Mutating a Helical Minibinder Against a Winged Helix-Turn-Helix Regulator

The target was a winged helix-turn-helix transcriptional regulator from Planctomycetia.

Target sequence: MLDTLRVFKAGIFKALAHPTRVAIVEFLQYGEVTDQRLREKVGVAPDVFAQHLEILVRKNIVQTRAAGTQTYYSLRDPAFAKVLQAMREYFLDHLNEAIAMLRQEGESAADGTDTPTPPAPARPS

Starting binder, 63 residues: DAEEYERYLRKVKRPLRELQRLYAKYKKEGKLSPEILRAAKAQIDEAEFFIAELEKFIAALNN

Computed backbone of the complex, before any changes:
């Protein structure tokens, strides 16, 4: 029961764990995009695009809408873009923490204090 | 549209410049441990790489 929910959540993160699929979600965050336009923006080979898009659709991250001869893609929920936004905010916070650490260490170095463990580098998406 | 990402890019560039300034200052003064300076340099390098990639993405959003 709880393991099933964790497996479901892990499946979502696994579906997002590819640069091409992250890019698709990022291009879709502002609304629907036609199939042709999304393919152009992502810029990978058509079969590679289709494979990545199928993964996102199968996991209910991306949804489709047919209108006339056009196919539109959109995010099923804004939460998927918000996860990526949170990673960007984490990166900004991490830069500010590094500044604060250097300032503190620079003041402490005037009296010969030993150094603390530095913060880990961040990688925003 | 790209305006959100352009605003975020500006938000990142300001603290990066301050971090670079502090790094250069304390490296020249020679009073901080090599471990602290290496960690700060790694953060600077990752931020510079991230900004370059973000600029490419913003160009793709506008194209």
């Amino acid at each position: 029961m709880l393991d099933t929910l964790r497996v479901f959540k892990a499946g979502i993160f696994k579906a997002l764990a590819h640069p091409t699929r992250v890019a698709i979600v990022e291009f879709l965050q502002y609304g629907e995009v036609t199939d042709q336009r999304l393919r152009e923006k992502v810029g990978v080979a058509p079969d590679v695009f289709a494979q990545h898009l199928e993964i996102l659709v199968r996991k209910n991250i991306v949804q489709t809408r047919a209108a006339g001869t056009q196919t539109y893609y959109s995010l099923r929920d804004p939460a998927f873009a918000k996860v990526l936004q949170a990673m960007r905010e984490y990166f900004l916070d991490h830069l500010n923490e590094a500044i604060a650490m250097l300032r503190q260490e620079g003041e402490s170095a005037a009296d010969g204090t030993d150094t603390p463990t530095p913060p880990a580098p961040a990688r925003p998406s | 549209d790209a305006e959100e990402y352009e605003r975020y890019l500006r938000k990142v560039k300001r603290p990066l410049r301050e971090l670079q300034r502090l790094y250069a200052k304390y490296k020249k003064e020679g009073k901080l441990s090599p471990e602290i300076l290496r960690a700060a340099k790694a953060q600077i390098d990752e931020a510079e790489f991230f900004i370059a990639e973000l600029e490419k993405f913003i160009a793709a959003l506008n194209n």

The site was mostly helical and drew on two stretches of the target. One ran from Glu26 to Lys41 and included the aromatic Phe27 and Tyr30. The other ran from Arg88 to Ala109 and presented nonpolar side chains such as Phe91, Leu95, Ile99 and Leu102. The binder lay against them with two helices. All structures and binding effects described here were computed, and none was tested by experiment. Each mutant was made from the best binder so far, called the working design, and compared with it.

The first mutant, D1S, changed the binder's N-terminal aspartate, whose backbone formed a hydrogen bond with target Tyr30. Grafting it onto the working design left the predicted grip about unchanged. Ser1 made the same bond, which probably needed no particular side chain. Asp1 was retained.

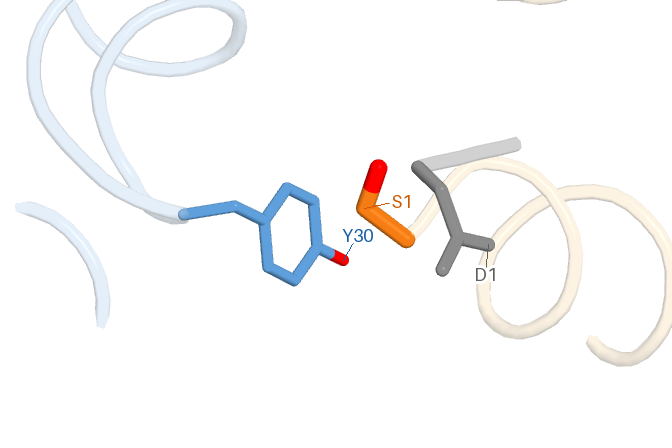
D1S beside target Tyr30, with the old side chain in gray, the new one in orange and the target in blue. Throughout, dashed lines are the polar contacts of just the one model drawn; the text follows the consensus of the predictions, so the two can differ.

P15A replaced a proline in the binder's first helix that rested against target Leu95. This mutant was predicted to bind more tightly than the working design. Ala15 touched the same leucine, so the gain may have come from the backbone: proline lacks the amide hydrogen used in helical hydrogen bonding, whereas alanine favors a helix. P15A was carried forward.

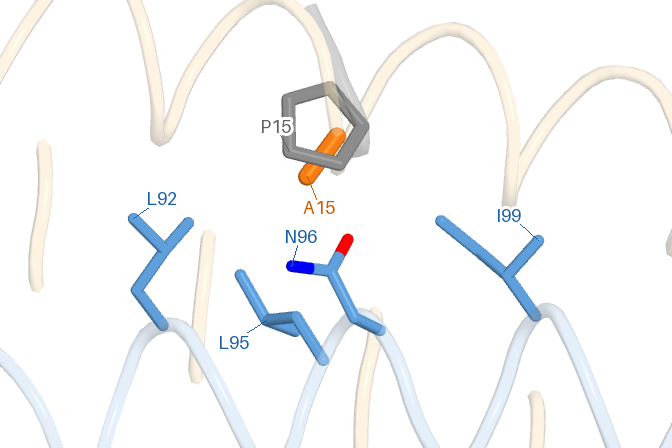
P15A among target Leu92, Leu95, Asn96 and Ile99.

Y8N altered a first-helix tyrosine that lay against target Arg88 and Leu92 and hydrogen-bonded to the backbone of that arginine. With this mutation, the complex was expected to form far less readily. Asn8 only grazed Arg88. Although asparagine can form hydrogen bonds, it was probably too short to reach the target backbone or to replace the packing of the ring. Tyr8 stayed.

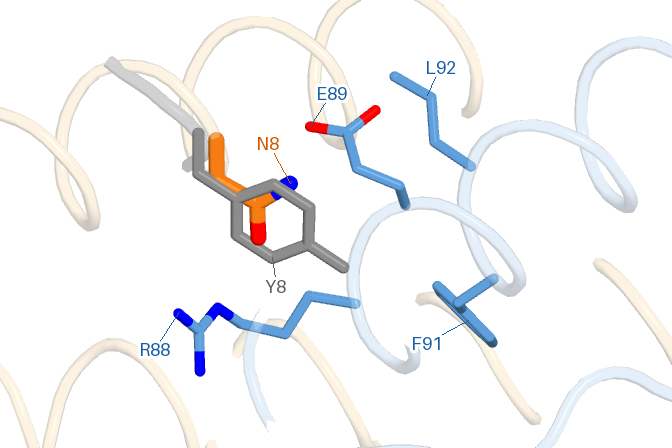
Y8N near target Arg88, Glu89, Phe91 and Leu92.

L61Y enlarged a leucine near the end of the second helix, which touched target Phe27 and bonded through its backbone to target Lys41. The predicted consequence was weakened binding. Tyr61 kept both interactions and also reached target Tyr30, so the contacts did not explain the loss. The mutation was dropped.

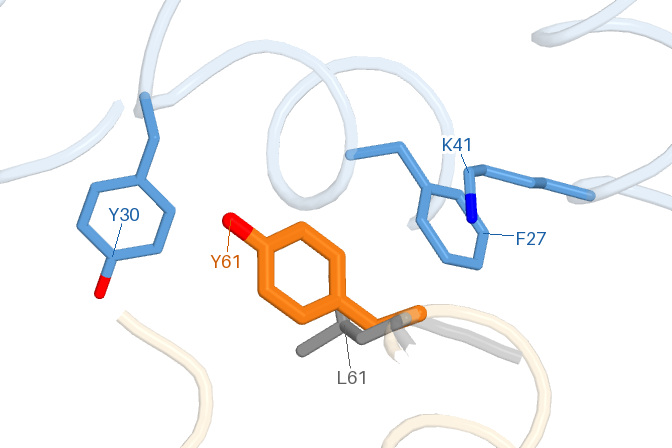
L61Y with target Phe27, Tyr30 and Lys41.

L54S put a small polar residue in place of a second-helix leucine that had no lasting contact with the target. The modeled grip remained much the same. Ser54 also stayed clear of the target, which may explain the tolerance, although binder Tyr5 lost its contacts with target Gln29 and Tyr30. The working design kept Leu54.

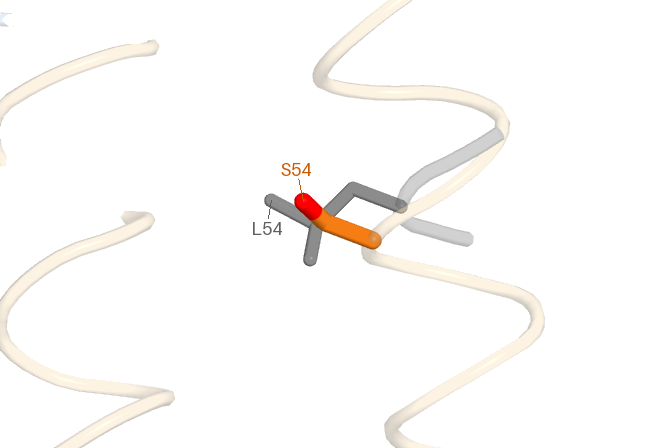
L54S, with no target residue near enough to be drawn.

The next mutant combined Y8E and Y26F in the first helix. Binder Tyr8 engaged target Arg88 and Leu92, while binder Tyr26 lay on target Leu102 and Gly106. The pair was predicted to bind less tightly and was discarded. Glu8 formed a salt bridge with Arg88 in place of the packing and backbone bond, Phe26 kept the tyrosine's partners, and binder Glu4 moved its hydrogen bond from target Tyr30 to Gln85. The charge pair may have been a poor exchange for the ring, though Y26F could also have contributed.

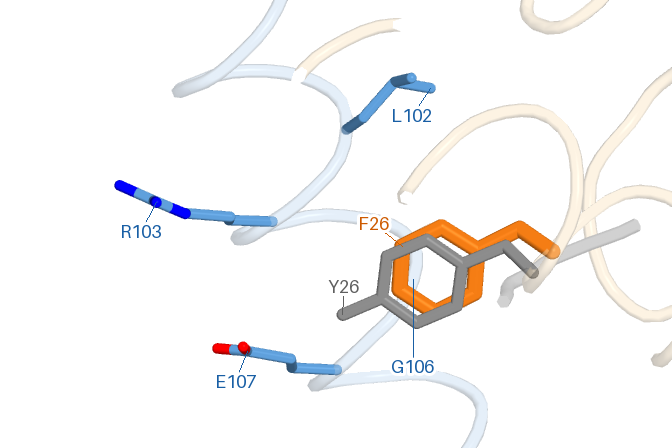
Y26F with target Leu102, Arg103, Gly106 and Glu107.

V12F and L32H changed a first-helix valine that brushed target Phe91, Leu92 and Leu95, and a loop leucine that leaned on target Glu105. The resulting complex was expected to form less readily. Phe12 settled against the residues that valine had only brushed, His32 still met Glu105, and binder Gln43 gained a hydrogen bond to the backbone of target His94. These fuller contacts gave no clear reason for the decline, and neither mutation was kept.

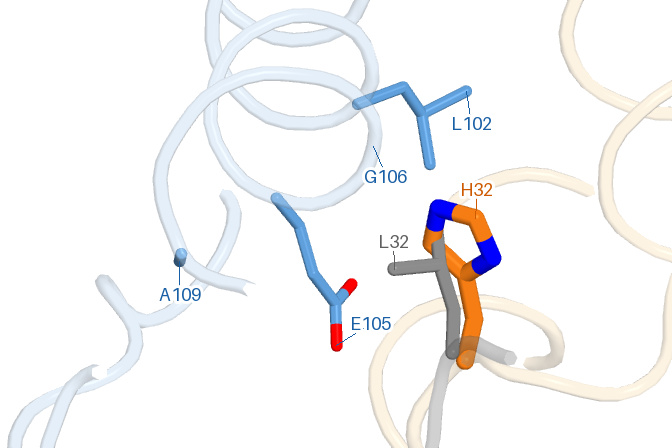
L32H near target Leu102, Glu105, Gly106 and Ala109.

K11V and F50A shortened a side chain on each helix. Binder Lys11 had touched target Leu92, and binder Phe50 had touched target Phe91 and Pro124. The computed consequence was strengthened binding. Val11 still met Leu92 and Ala50 still met Phe91, while binder Leu32 and Gln43 gained contact with target Gly106 and Ala98, respectively. Valine may have suited its nonpolar neighbor better than a charged lysine, and removing the ring may have let the helices sit closer. Both mutations entered the working design, their separate shares unknown.

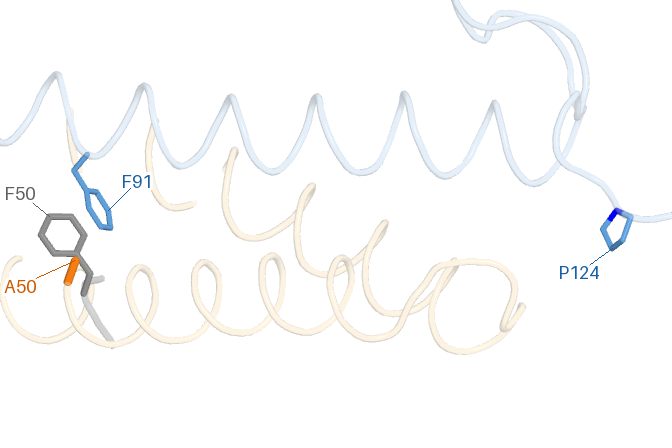
F50A beside target Phe91 and Pro124.

E4I was paired with Q43T. In the first helix, Glu4 had hydrogen-bonded to target Tyr30 and formed a salt bridge with target Arg88. In the second, Gln43 had hydrogen-bonded to target His94 and touched it and Ala98. Adding the pair loosened the predicted grip. Ile4 made no lasting contact, Thr43 lay against target Leu95 and Ala98, and binder Glu46 picked up target Phe91 and His94. Losing the polar interactions of Glu4 was a plausible cause, though it was not isolated. The mutant was set aside.

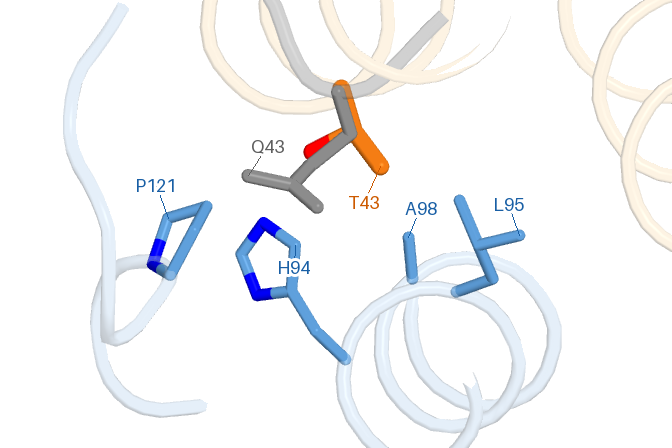
Q43T with target His94, Leu95, Ala98 and Pro121.

Q43T appeared again with Y8H, changing the binder's glutamine at target His94 and Ala98 and its tyrosine at target Arg88. This mutant was computed to bind less tightly than the working design and was not kept. His8 touched Arg88 without bonding to its backbone, Thr43 again met target Leu95 and Ala98, and binder Glu4 lost its bond to target Tyr30. Histidine probably lacked the reach of the tyrosine hydroxyl, but the threonine may also have carried a cost.

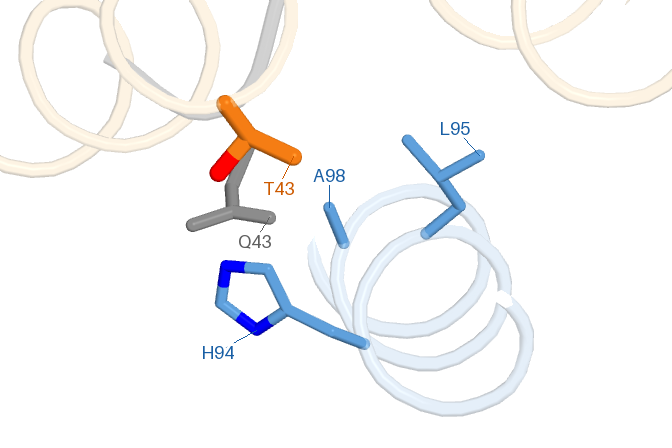
Q43T beside target His94, Leu95 and Ala98.

A39R and Q43A lay a turn apart on the second helix, where Ala39 skimmed target Met101 and Gln43 engaged target His94 and Ala98. With both mutations, the complex was expected to form more readily. Arg39 lay against Met101, perhaps using the nonpolar stem of its side chain, while Ala43 only grazed target Leu95 and Ala98. Binder Glu46 gained packing with target Phe91 and a hydrogen bond to His94, whereas binder Leu19 and Leu32 lost touch with target Leu102 and Gly106, respectively. The same Glu46 contacts had appeared in the rejected E4I and Q43T mutant, so they did not guarantee a gain. A39R and Q43A were carried forward together.

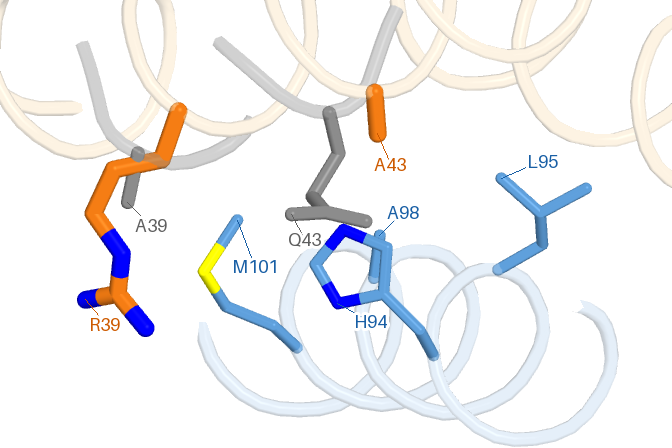
Q43A and A39R facing target His94, Leu95, Ala98 and Met101.

D1S was then combined with A50Y. The backbone of binder Asp1 bonded to target Tyr30, and binder Ala50 touched target Phe91. The predicted result was greatly weakened binding. Ser1 and Tyr50 kept those partners, and binder Ala47 also met Phe91. Because D1S alone had been about neutral in the starting design, the tyrosine was the likelier cause. A large ring here may have crowded Phe91, in keeping with the earlier gain from the pair that included F50A. Neither mutation was adopted.

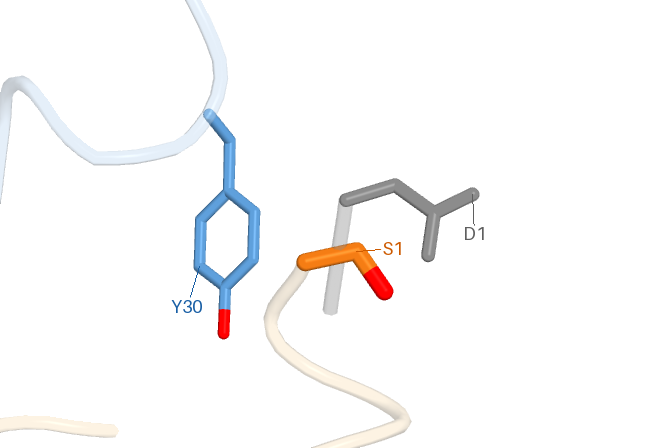
D1S next to target Tyr30.

K31I changed a lysine in the binder's connecting loop that rested on target Ala109. Introducing it left the modeled grip about where it was. Ile31 touched the same alanine, while binder Leu22 lost contact with target Ile99 and binder Leu61 with target Tyr30. This edge of the site seemed to accept either a charged or a nonpolar side chain, and Lys31 remained.

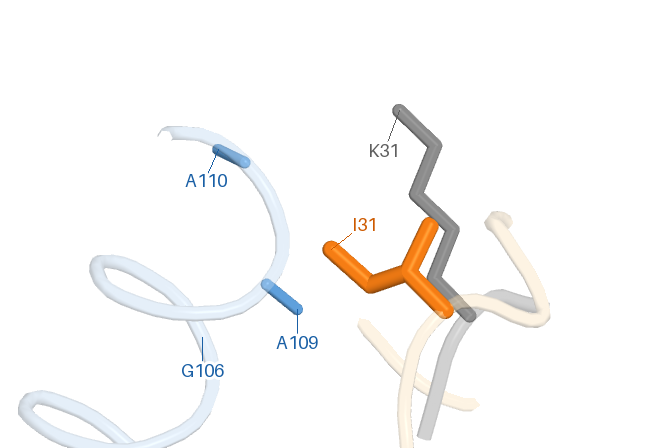
K31I near target Gly106, Ala109 and Ala110.

Y8W and F57V altered the binder's tyrosine at target Arg88 and a second-helix phenylalanine that lay on target Glu26 and Phe27. The mutant was predicted to bind far less tightly. Trp8 preserved the packing and backbone bond at Arg88 and added target Phe91, but Val57 merely brushed target Ala23. Binder Asp1 lost its bond to target Tyr30, and binder Tyr5 its packing with target Gln29 and Tyr30. The smaller valine may have left this end of the interface unsupported, although the bulkier tryptophan could also have displaced it. Both were dropped.

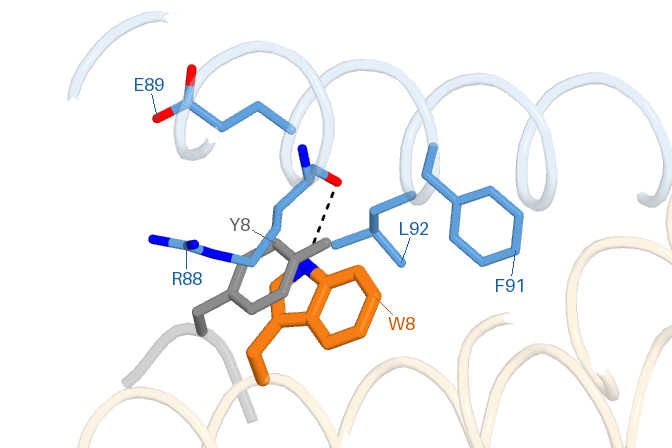
Y8W among target Arg88, Glu89, Phe91 and Leu92.

E4F and Y8Q changed neighboring turns of the first helix, where Glu4 linked target Tyr30 and Arg88 and Tyr8 lay against that arginine. The complex was expected to form far less readily. No reliable arrangement of the two proteins emerged, so new contacts could not be assigned. Removing both the charge and the tyrosine ring beside Arg88 was a possible cause. The working design was left as it stood.

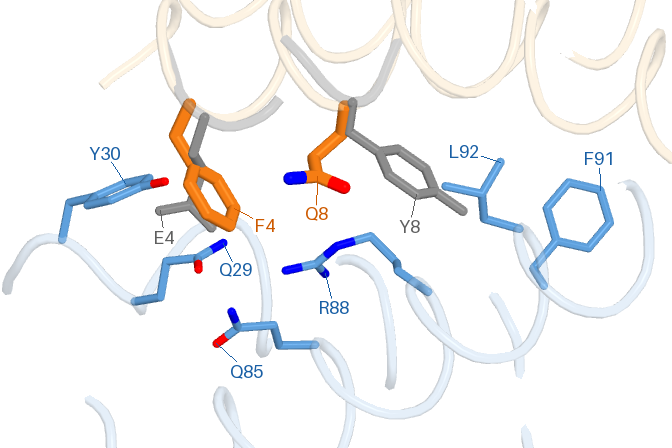
E4F and Y8Q overlaid on the earlier design's pose, with target Gln29, Tyr30, Gln85, Arg88, Phe91 and Leu92.

Y8N and F57W shrank the binder side chain at target Arg88 and enlarged the one at target Glu26 and Phe27. The computed consequence was much weaker binding, and the mutant was rejected. Its placement on the target was too uncertain for contacts to be read. Y8N had caused a large predicted loss by itself, so little could be inferred about Trp57.

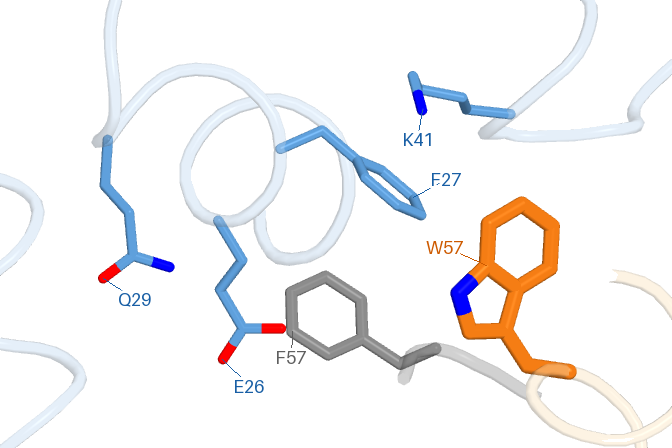
F57W overlaid on the earlier design's pose, with target Glu26, Phe27, Gln29 and Lys41.

The best design overall therefore carried K11V, P15A, A39R, Q43A and F50A. It was predicted to bind far better than the starting binder, and its interface was modeled with confidence.

Final binder sequence: DAEEYERYLRVVKRALRELQRLYAKYKKEGKLSPEILRRAKAAIDEAEFAIAELEKFIAALNN

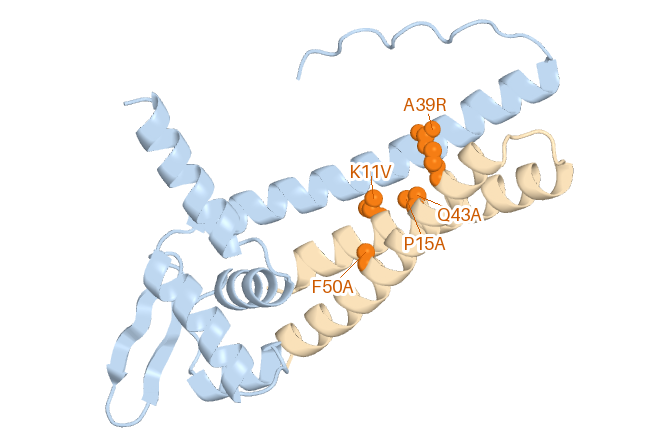
The whole final complex, with the target in pale blue, the binder in pale orange and the side chains that differ from the start as orange spheres.

Taken together, the predictions favored a binder that met target Tyr30 and Arg88 with a polar and aromatic cluster of Glu4, Tyr5 and Tyr8. The evidence was clearest for Tyr8, which offered both a packing surface and a hydrogen bond to the target backbone. Nearby, target Phe27 was covered by the nonpolar Phe57, Ala60 and Leu61 of the binder. Toward the other end, binder Leu19, Leu22, Tyr26, Ile36 and Ala40 covered the target from Ala98 to Gly106, and binder Glu18 paired with target Arg103, though most of these positions were never varied.

Between those ends, the predictions favored a helix-forming alanine at binder position 15, Val11 together with a small Ala50 opposite target Leu92 and Phe91, and a long Arg39 at target Met101 together with a small Ala43. Binder positions 1, 31 and 54 tolerated the single mutations tried. The predictions argued against replacing Tyr8, keeping proline at 15 or placing tyrosine at 61. Less directly, through paired mutations, they also argued against losing the acid at 4, shrinking Phe57 or setting a large ring at 50.